The starting design was an 80-residue minibinder directed against an HNH domain-containing protein, possibly represented here by just one domain.

Target sequence: MRVSRTLPGGHISPAKLARGPNGLPLCRWCDLEILAKRRRTFCSDYCVHQWRLRTDPGYLREQVFSRDRGICAACGIDAVAAWNALKRSRGTARAAGLRLYGMKSIASRRSLWDADHIRPVAEGGGQCDLDNLRTLCLLCHREATAALRKRLRQREKRTIAMQR

Starting design: DDEERLRRLLRRIRELYRRHGVRGSIAQAARDENGELVVLIMTRGRMFALTAKKLEKALEFFEKNPEALEDPDKLEEIIR

Modelled complex:
């Protein structure tokens, strides 16, 4: 069951929120009435955190980095260190590094890692909980994407074969 | 044949990393700006582009001195 994927986000005034049985506004994340008098649109910092993971790509990325520090979950490379090495490099090493990561120049990116869903949308995932997110360097991310595409092709072949 | 040699050497350095639990270094085949095949070694924030000859020289040293696998200054000295 897929829940808690990305959400559109945006601002809403507390007056426009749906109301619960006691006339109190419903939390944007958990849908419970907001009981704390100092809260207007979310029950707690926990609910804000869950909301931001799904509505703010920068926040999501910061949370993944805070946990993983740029260490690739697949190959173990320190992508921050690799990025700094690429930026300092010249000549042959620079050219080869840019080509390896598929970059025309240093300006093409700001880092050598991406936050990646462990269980992707295409396989029934896409949840933005931190335990469904991992850090991958660009090379391992490309490999994971190719592996996913291969799995989806094989599933399609099996579905077609069973329909015979 | 130069590509075949370099790929054999790449497998050897990767196996050496695996055997000795090296997590802070990576080796990957890449092409330089002239399209020539090299191996990128990234270790401790440094990046080196090695030809097959230089990679072989580094491997001969590291196989006998695995404690140096994450030492970029030693690698630079070896391939100089």
């Amino acid at each position: 069951m897929r829940v808690s994927r990305t959400l559109p986000g945006g601002h809403i005034s507390p007056a426009k929120l749906a109301r619960g049985p006691n006339g109190l506004p419903l939390c944007r994340w958990c849908d419970l009435e907001i009981l704390a008098k100092r809260r207007r649109t979310f029950c707690s910092d926990y609910c804000v955190h869950q909301w931001r993971l799904r509505t703010d790509p920068g926040y999501l990325r910061e949370q993944v980095f805070s946990r993983d520090r740029g260490i690739c979950a697949a190959c173990g490379i320190d992508a921050v260190a690799a990025w700094n090495a690429l930026k300092r490099s010249r000549g042959t090493a620079r050219a080869a590094g840019l080509r390896l990561y598929g970059m025309k120049s240093i300006a093409s990116r700001r880092s050598l890692w991406d936050a990646d869903h462990i269980r992707p949308v295409a396989e029934g995932g896409g949840q933005c909980d931190l335990d469904n997110l991992r850090t991958l360097c660009l090379l391992c991310h490309r490999e994971a994407t190719a592996a996913l595409r291969k799995r989806l092709r094989q599933r399609e072949k099996r579905t077609i074969a069973m329909q015979r | 044949d130069d590509e075949e040699r370099l790929r054999r050497l790449l497998r050897r350095i990767r196996e050496l990393y695996r055997r000795h639990g090296v997590r802070g270094s990576i080796a990957q085949a890449a092409r330089d700006e002239n399209g020539e095949l090299v191996v990128l070694i990234m270790t401790r924030g440094r990046m080196f582009a090695l030809t097959a000859k230089k990679l072989e020289k580094a491997l001969e040293f590291f196989e006998k001195n695995p404690e140096a696998l994450e030492d970029p200054d030693k690698l630079e000295e070896i391939i100089r």

All structures and binding effects described here were computed, and experiments would be needed to confirm them.

The binder laid three strands across a largely helical target surface. Its Ile26 and Met42 met the target's loop residue Ile77, and its Gln28 lay against Leu100 and Leu139. Binder residues Ala30, Leu40, Met47 and Ala49 covered a mostly nonpolar patch comprising the target's Leu86, Thr92, Ala93, Ala96 and Leu100. At the margins, the backbones of binder Asp32 and Gly45 formed hydrogen bonds with target Arg99 and Arg88, respectively. Each round mutated the best binder so far, called the reference, and was judged against it.

## Round 1: position 26

Mutating Ile26 to His, in the first strand, gave a large predicted gain. Isoleucine had touched the target's Ile77, whereas histidine also reached Cys75 in the same loop. Elsewhere, binder Met47 lost contact with target Ala93. A flat, partly polar ring may suit the loop's exposed backbone better than a branched hydrocarbon, although the contacts hardly explain so large an effect. This variant became the reference.

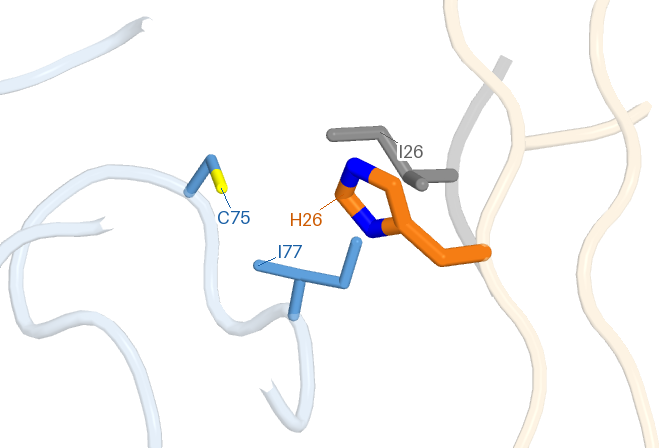
Ile26 to His beside target Cys75 and Ile77, with the old side chain gray, the new one orange and target residues blue. The close-ups each come from a single predicted structure, whose polar contacts are dashed; the text counts only contacts that most of the models share.

## Round 2: position 35

Changing Gly35 to Asp, in the second strand, left the ranking about the same. Glycine had only grazed the target's Arg99, while aspartate formed a salt bridge with it. Exposed charge pairs often yield little because both partners are already well hydrated, which may have applied here. The mutation was not retained.

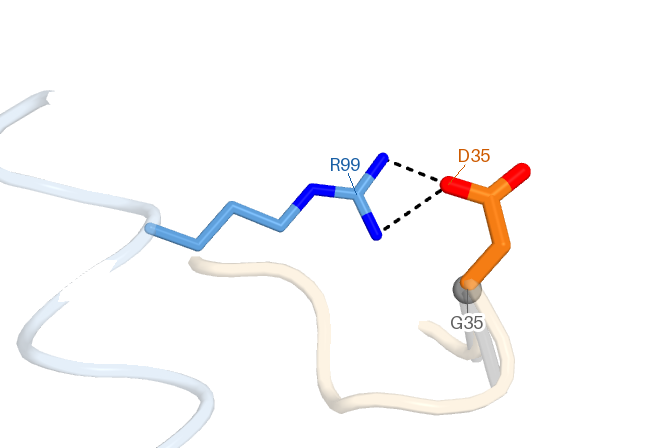
Gly35 to Asp, shown with target Arg99.

## Round 3: position 45

With Gly45 mutated to Asp, the design was about as likely to bind, by the model. This loop glycine had lain at the fringe of the target's Ala85 and Arg88. Aspartate engaged Arg88 through a salt bridge and a backbone hydrogen bond, and binder Ala30 settled against target Ala96. Pairing a peripheral arginine apparently added little, and the reference stood.

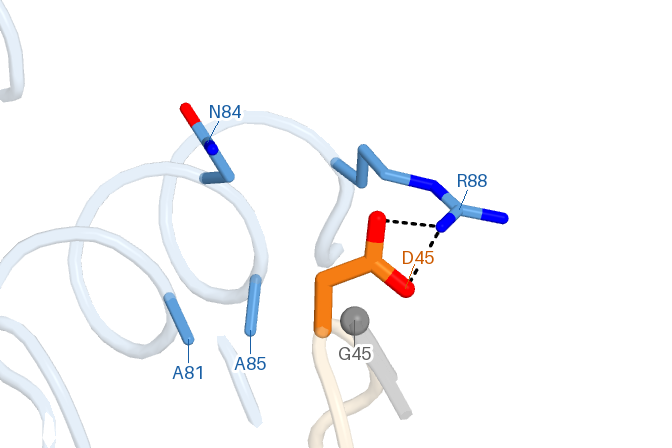
Gly45 to Asp, with target Ala81, Asn84, Ala85 and Arg88.

## Round 4: position 42

Replacing Met42 with Phe, in the second strand, made no appreciable difference to the ranking. The ring kept methionine's contacts with the target's Ile77 and Ala82 and extended to Leu100 and Tyr101. Binder His26 gained hydrogen bonds to the backbone of target Gly76 and Ile77, while binder Met47 left Ala85. The site evidently had room for an aromatic group without rewarding it, so methionine stayed.

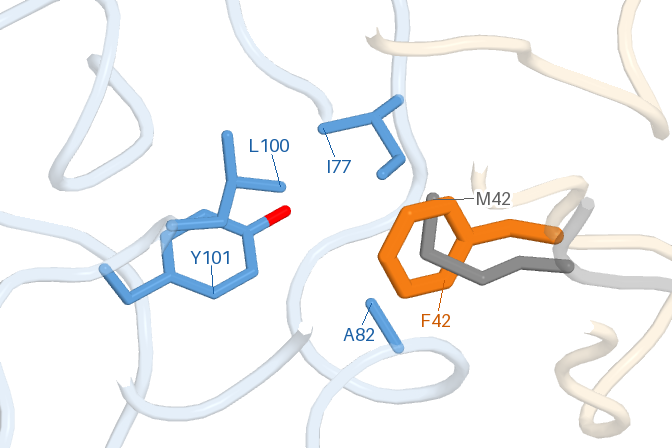
Met42 to Phe among target Ile77, Ala82, Leu100 and Tyr101.

## Round 5: position 49

A large predicted loss followed the mutation of Ala49 to Phe in the third strand. Alanine had fitted against the target's helical Thr92 and Ala93, but the variant could not be placed reliably on the target. Strand and helix probably approached too closely here to admit a phenyl ring. Alanine was kept.

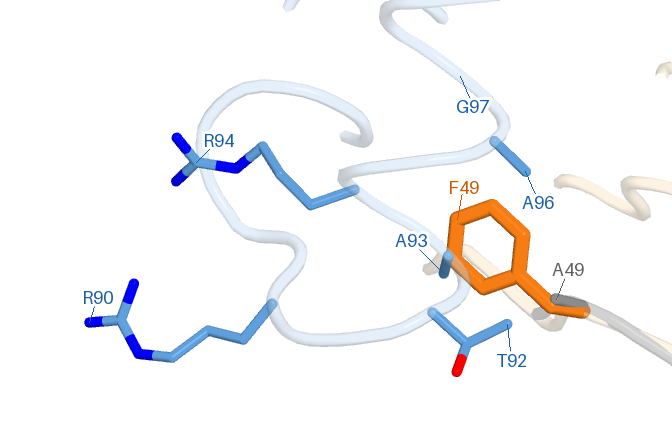
Ala49 to Phe, laid onto the earlier design's pose near target Thr92, Ala93 and Ala96.

## Round 6: positions 28, 30, 33 and 47

Combining Gln28 to Ser, Ala30 to Ser, Glu33 to Asp and Met47 to Phe produced a design that ranked far worse. The binder shifted, and Phe47 lay against the target's Ala93, Ala96, Gly97 and Leu100, whereas methionine had met Ala85 and Leu86. Ser28 hydrogen-bonded to the backbone of target Leu100, Ser30 and Asp33 merely brushed Arg99, and the bond from Glu33 to target Thr92 disappeared.

New polar contacts, including a salt bridge from binder Arg14 to target Glu143, accompanied the shift. However, binder Arg31 and Asp32 lost their hold on Arg99, and Leu40 left Ala96. The original seating seems to have mattered more, though no single mutation could be blamed. All four were discarded.

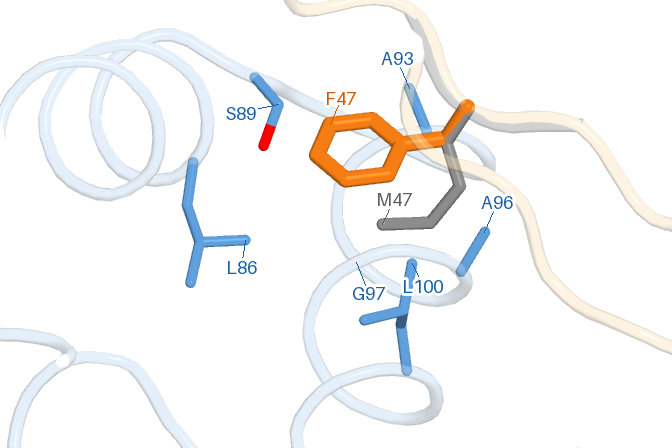
Met47 to Phe, with the old binder laid onto the new pose, near target Leu86, Ala93, Ala96 and Leu100.

## Round 7: position 42

Mutating Met42 to Asp made the design far less likely to bind, by the model. Methionine had covered the target's Ile77 and Ala82, and with aspartate no dependable complex emerged. Since phenylalanine had been tolerated, the likely problem was burying a charge against nonpolar residues. The reference was unchanged.

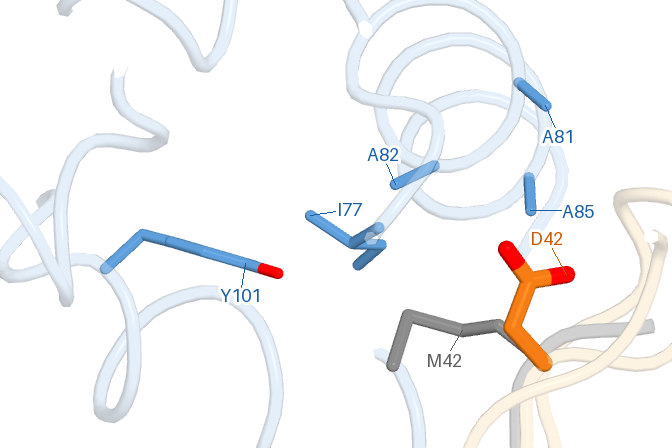
Met42 to Asp, laid onto the earlier design's pose near target Ile77, Ala82 and Tyr101.

## Round 8: position 47

The variant carrying Met47 to Val, in the third strand, ranked far worse and was dropped. Methionine had reached the target's Ala85 and Leu86, whereas valine left the binder's placement uncertain. Although also hydrophobic, valine is shorter and branches next to the backbone, so it may have been unable to span the gap to this helix.

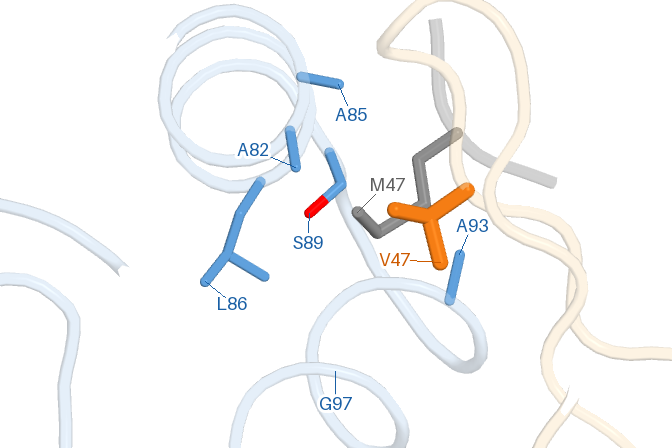
Met47 to Val, with target Ala85, Leu86, Ser89 and Ala93.

## Round 9: position 32

Exchanging Asp32 for Asn, at the end of the first strand, brought a predicted loss. The backbone hydrogen bond to the target's Arg99 vanished, leaving only glancing contacts with Thr92, Ala96 and Arg99, and binder Arg31 also parted from Arg99. Because the lost bond involved backbone, the negative charge may have helped indirectly, by holding the arginine or the strand in position. Aspartate remained.

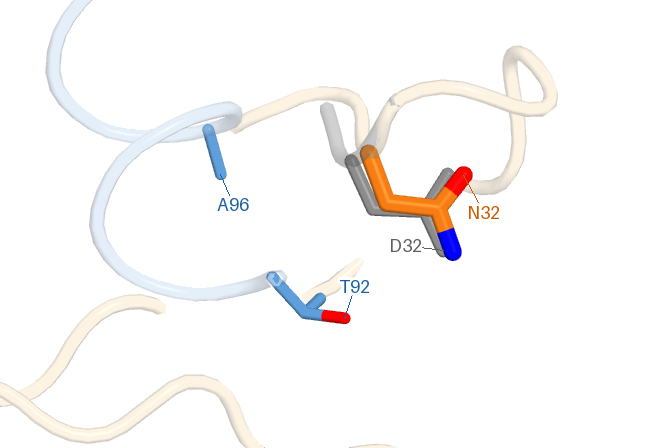
Asp32 to Asn, beside target Thr92 and Ala96.

## Round 10: position 40

Changing Leu40 to Tyr, in the second strand, led to a large predicted loss. Leucine had nestled against the target's Ala93, Ala96 and Leu100, and the variant had no well-defined position on the target. This central nonpolar patch plausibly offered neither space for the ring nor a partner for its hydroxyl. Leucine was retained.

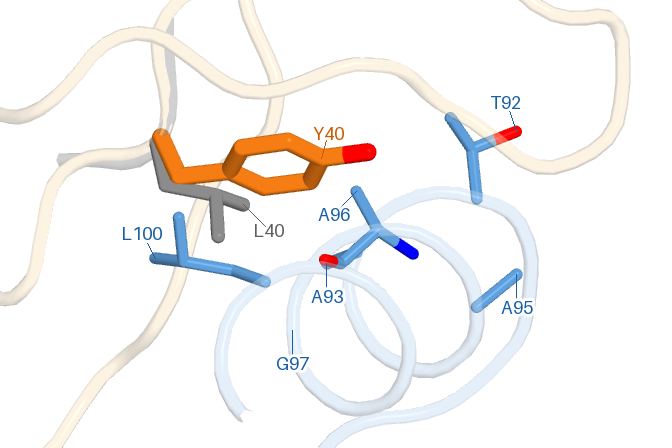
Leu40 to Tyr, laid onto the earlier design's pose near target Ala93, Ala96 and Leu100.

## Round 11: position 30

When Ala30 in the first strand was mutated to Ile, the design ranked far worse. Alanine had only skimmed the target's Ala96 and Leu100. Isoleucine made firmer contact with Leu100, but binder Arg31 and Asp32 both lost their interactions with Arg99. The extra bulk may have propped the strand away from the helix, and the mutation was rejected.

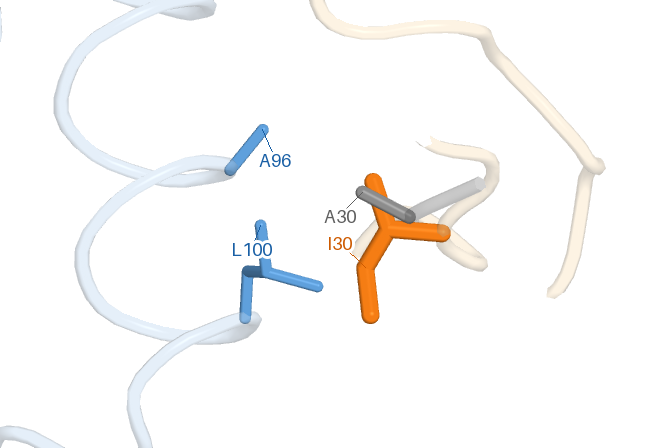
Ala30 to Ile, next to target Ala96 and Leu100.

## Round 12: position 47

Substituting Leu for Met47 gave neither a predicted gain nor a loss. Leucine preserved the contacts with the target's Ala85 and Leu86 and added Ser89 and Ala93. It extends further than valine before branching, which supported the inference that reach mattered here. The reference kept methionine.

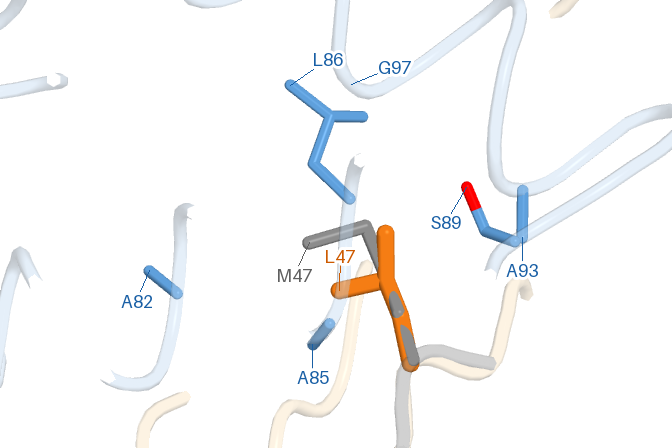
Met47 to Leu, with target Ala85, Leu86, Ser89 and Ala93.

## Round 13: positions 10, 28, 35 and 42

Together, Leu10 to Gly, Gln28 to Tyr, Gly35 to Asp and Met42 to Ile made the design more likely to bind, by the model. Tyr28 kept glutamine's contacts with the target's Leu100 and Leu139 and added Ile77. Ile42 met Ile77 and Ala82 as methionine had, and Asp35 again paired with Arg99. Position 10, in the first helix, had no lasting target contact before or after. Binder Gly24 also gained a hydrogen bond between its backbone and that of target Asp78, and binder Met47 reached Ser89 and Ala93.

An aromatic ring bridging hydrophobic residues was a plausible contributor, and Asp35 alone had been neutral, but the gain could be assigned only to the set. All four mutations entered the new reference.

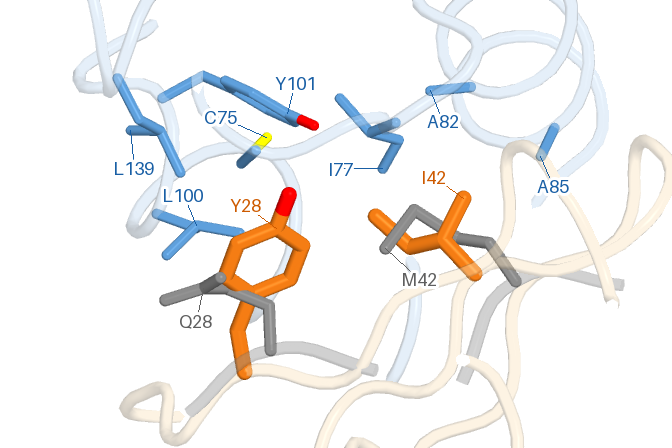
Met42 to Ile and Gln28 to Tyr, with target Ile77, Ala82, Leu100 and Leu139.

## Round 14: position 53

The ranking held roughly steady after Lys53 was mutated to Arg in the second helix. Neither side chain made a persistent target contact, although binder Ala30 gained one with target Ala96. Little effect would be expected from conserving a charge away from the interface, and the mutation was not adopted.

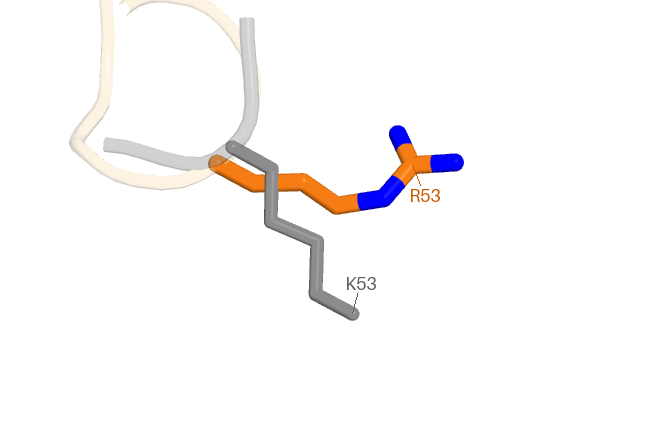
Lys53 to Arg, with no target residue close enough to be drawn.

## Round 15: positions 28, 30, 31 and 40

Introducing Tyr28 to His, Ala30 to Trp, Arg31 to Tyr and Leu40 to Met caused a large predicted loss. The original residues had lined the target's Ile77, Ala93, Ala96, Arg99, Leu100 and Leu139, and the variant could not be positioned with confidence. Crowding by tryptophan would fit the earlier result with isoleucine at position 30, but the individual effects could not be separated. None was carried forward.

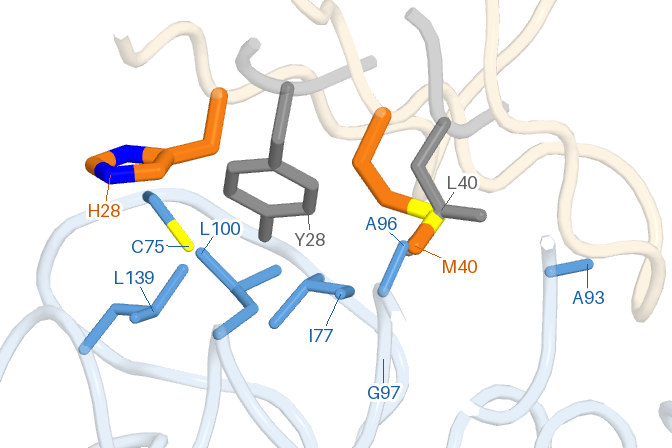
Leu40 to Met and Tyr28 to His, with target Ile77, Ala93, Ala96, Leu100 and Leu139.

## Round 16: position 31

Mutating Arg31 to Glu, in the first strand, produced a design that ranked about level with the reference. Arginine had rested against the target's Arg99, whereas glutamate formed a salt bridge with it, and binder Met47 lost contact with target Ser89. With binder Asp32 and Asp35 already nearby, another acid may have been redundant. Arginine stayed.

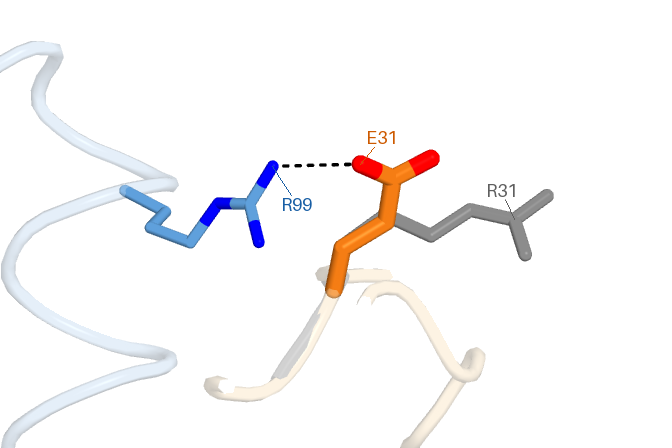
Arg31 to Glu, shown with target Arg99.

## Round 17: position 40

With Leu40 changed to Lys, the design was far less likely to bind, by the model, and was set aside. Leucine had covered the target's Ala93 and Ala96, and no reliable arrangement was found with lysine. As with tyrosine, a longer side chain with a polar tip probably did not suit this close, nonpolar contact.

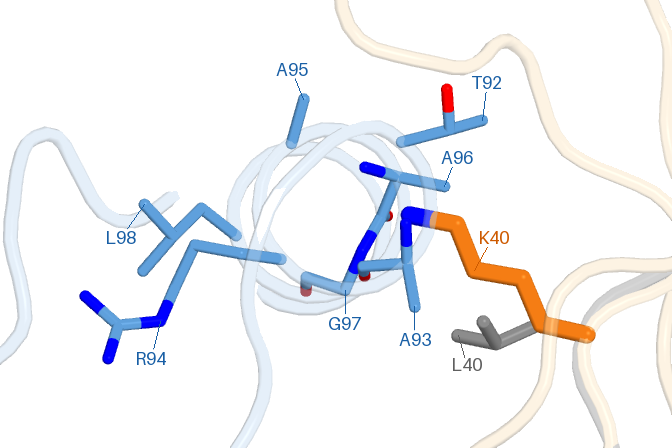
Leu40 to Lys, laid onto the earlier design's pose near target Ala93, Ala96 and Gly97.

## The final design and the target's preferences

The best design was that of round 13, carrying Leu10 to Gly, Ile26 to His, Gln28 to Tyr, Gly35 to Asp and Met42 to Ile. It ranked far better than the starting design, and its interface was predicted with confidence.

Final design: DDEERLRRLGRRIRELYRRHGVRGSHAYAARDENDELVVLIITRGRMFALTAKKLEKALEFFEKNPEALEDPDKLEEIIR

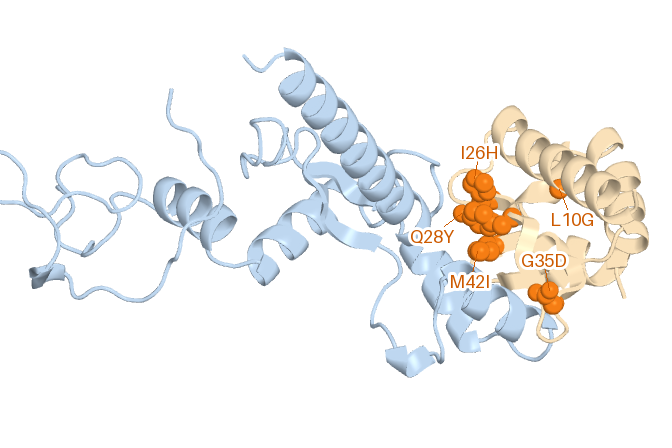
The whole final complex, with the target pale blue, the binder pale orange and side chains that differ from the start as orange spheres.

Near the target's Cys75 and Ile77, the predictions favored histidine at binder position 26, the only mutation to bring a gain alone. They accepted methionine or phenylalanine at position 42, but not aspartate. Ile42 and Tyr28, the latter spanning target Ile77, Leu100 and Leu139, were favored as part of a combination.

Against the alanine-rich target helices, the predictions favored a close nonpolar fit: alanine at binder positions 30 and 49, leucine at 40, and methionine or leucine at 47. At the edge, they preferred Asp32 to asparagine beside target Arg99, while extra salt bridges to Arg88 or Arg99 brought no benefit by themselves. The changes they disfavored most were added bulk at positions 30 and 49, tyrosine or lysine at 40, a negative charge at 42, and a short, branched side chain at 47.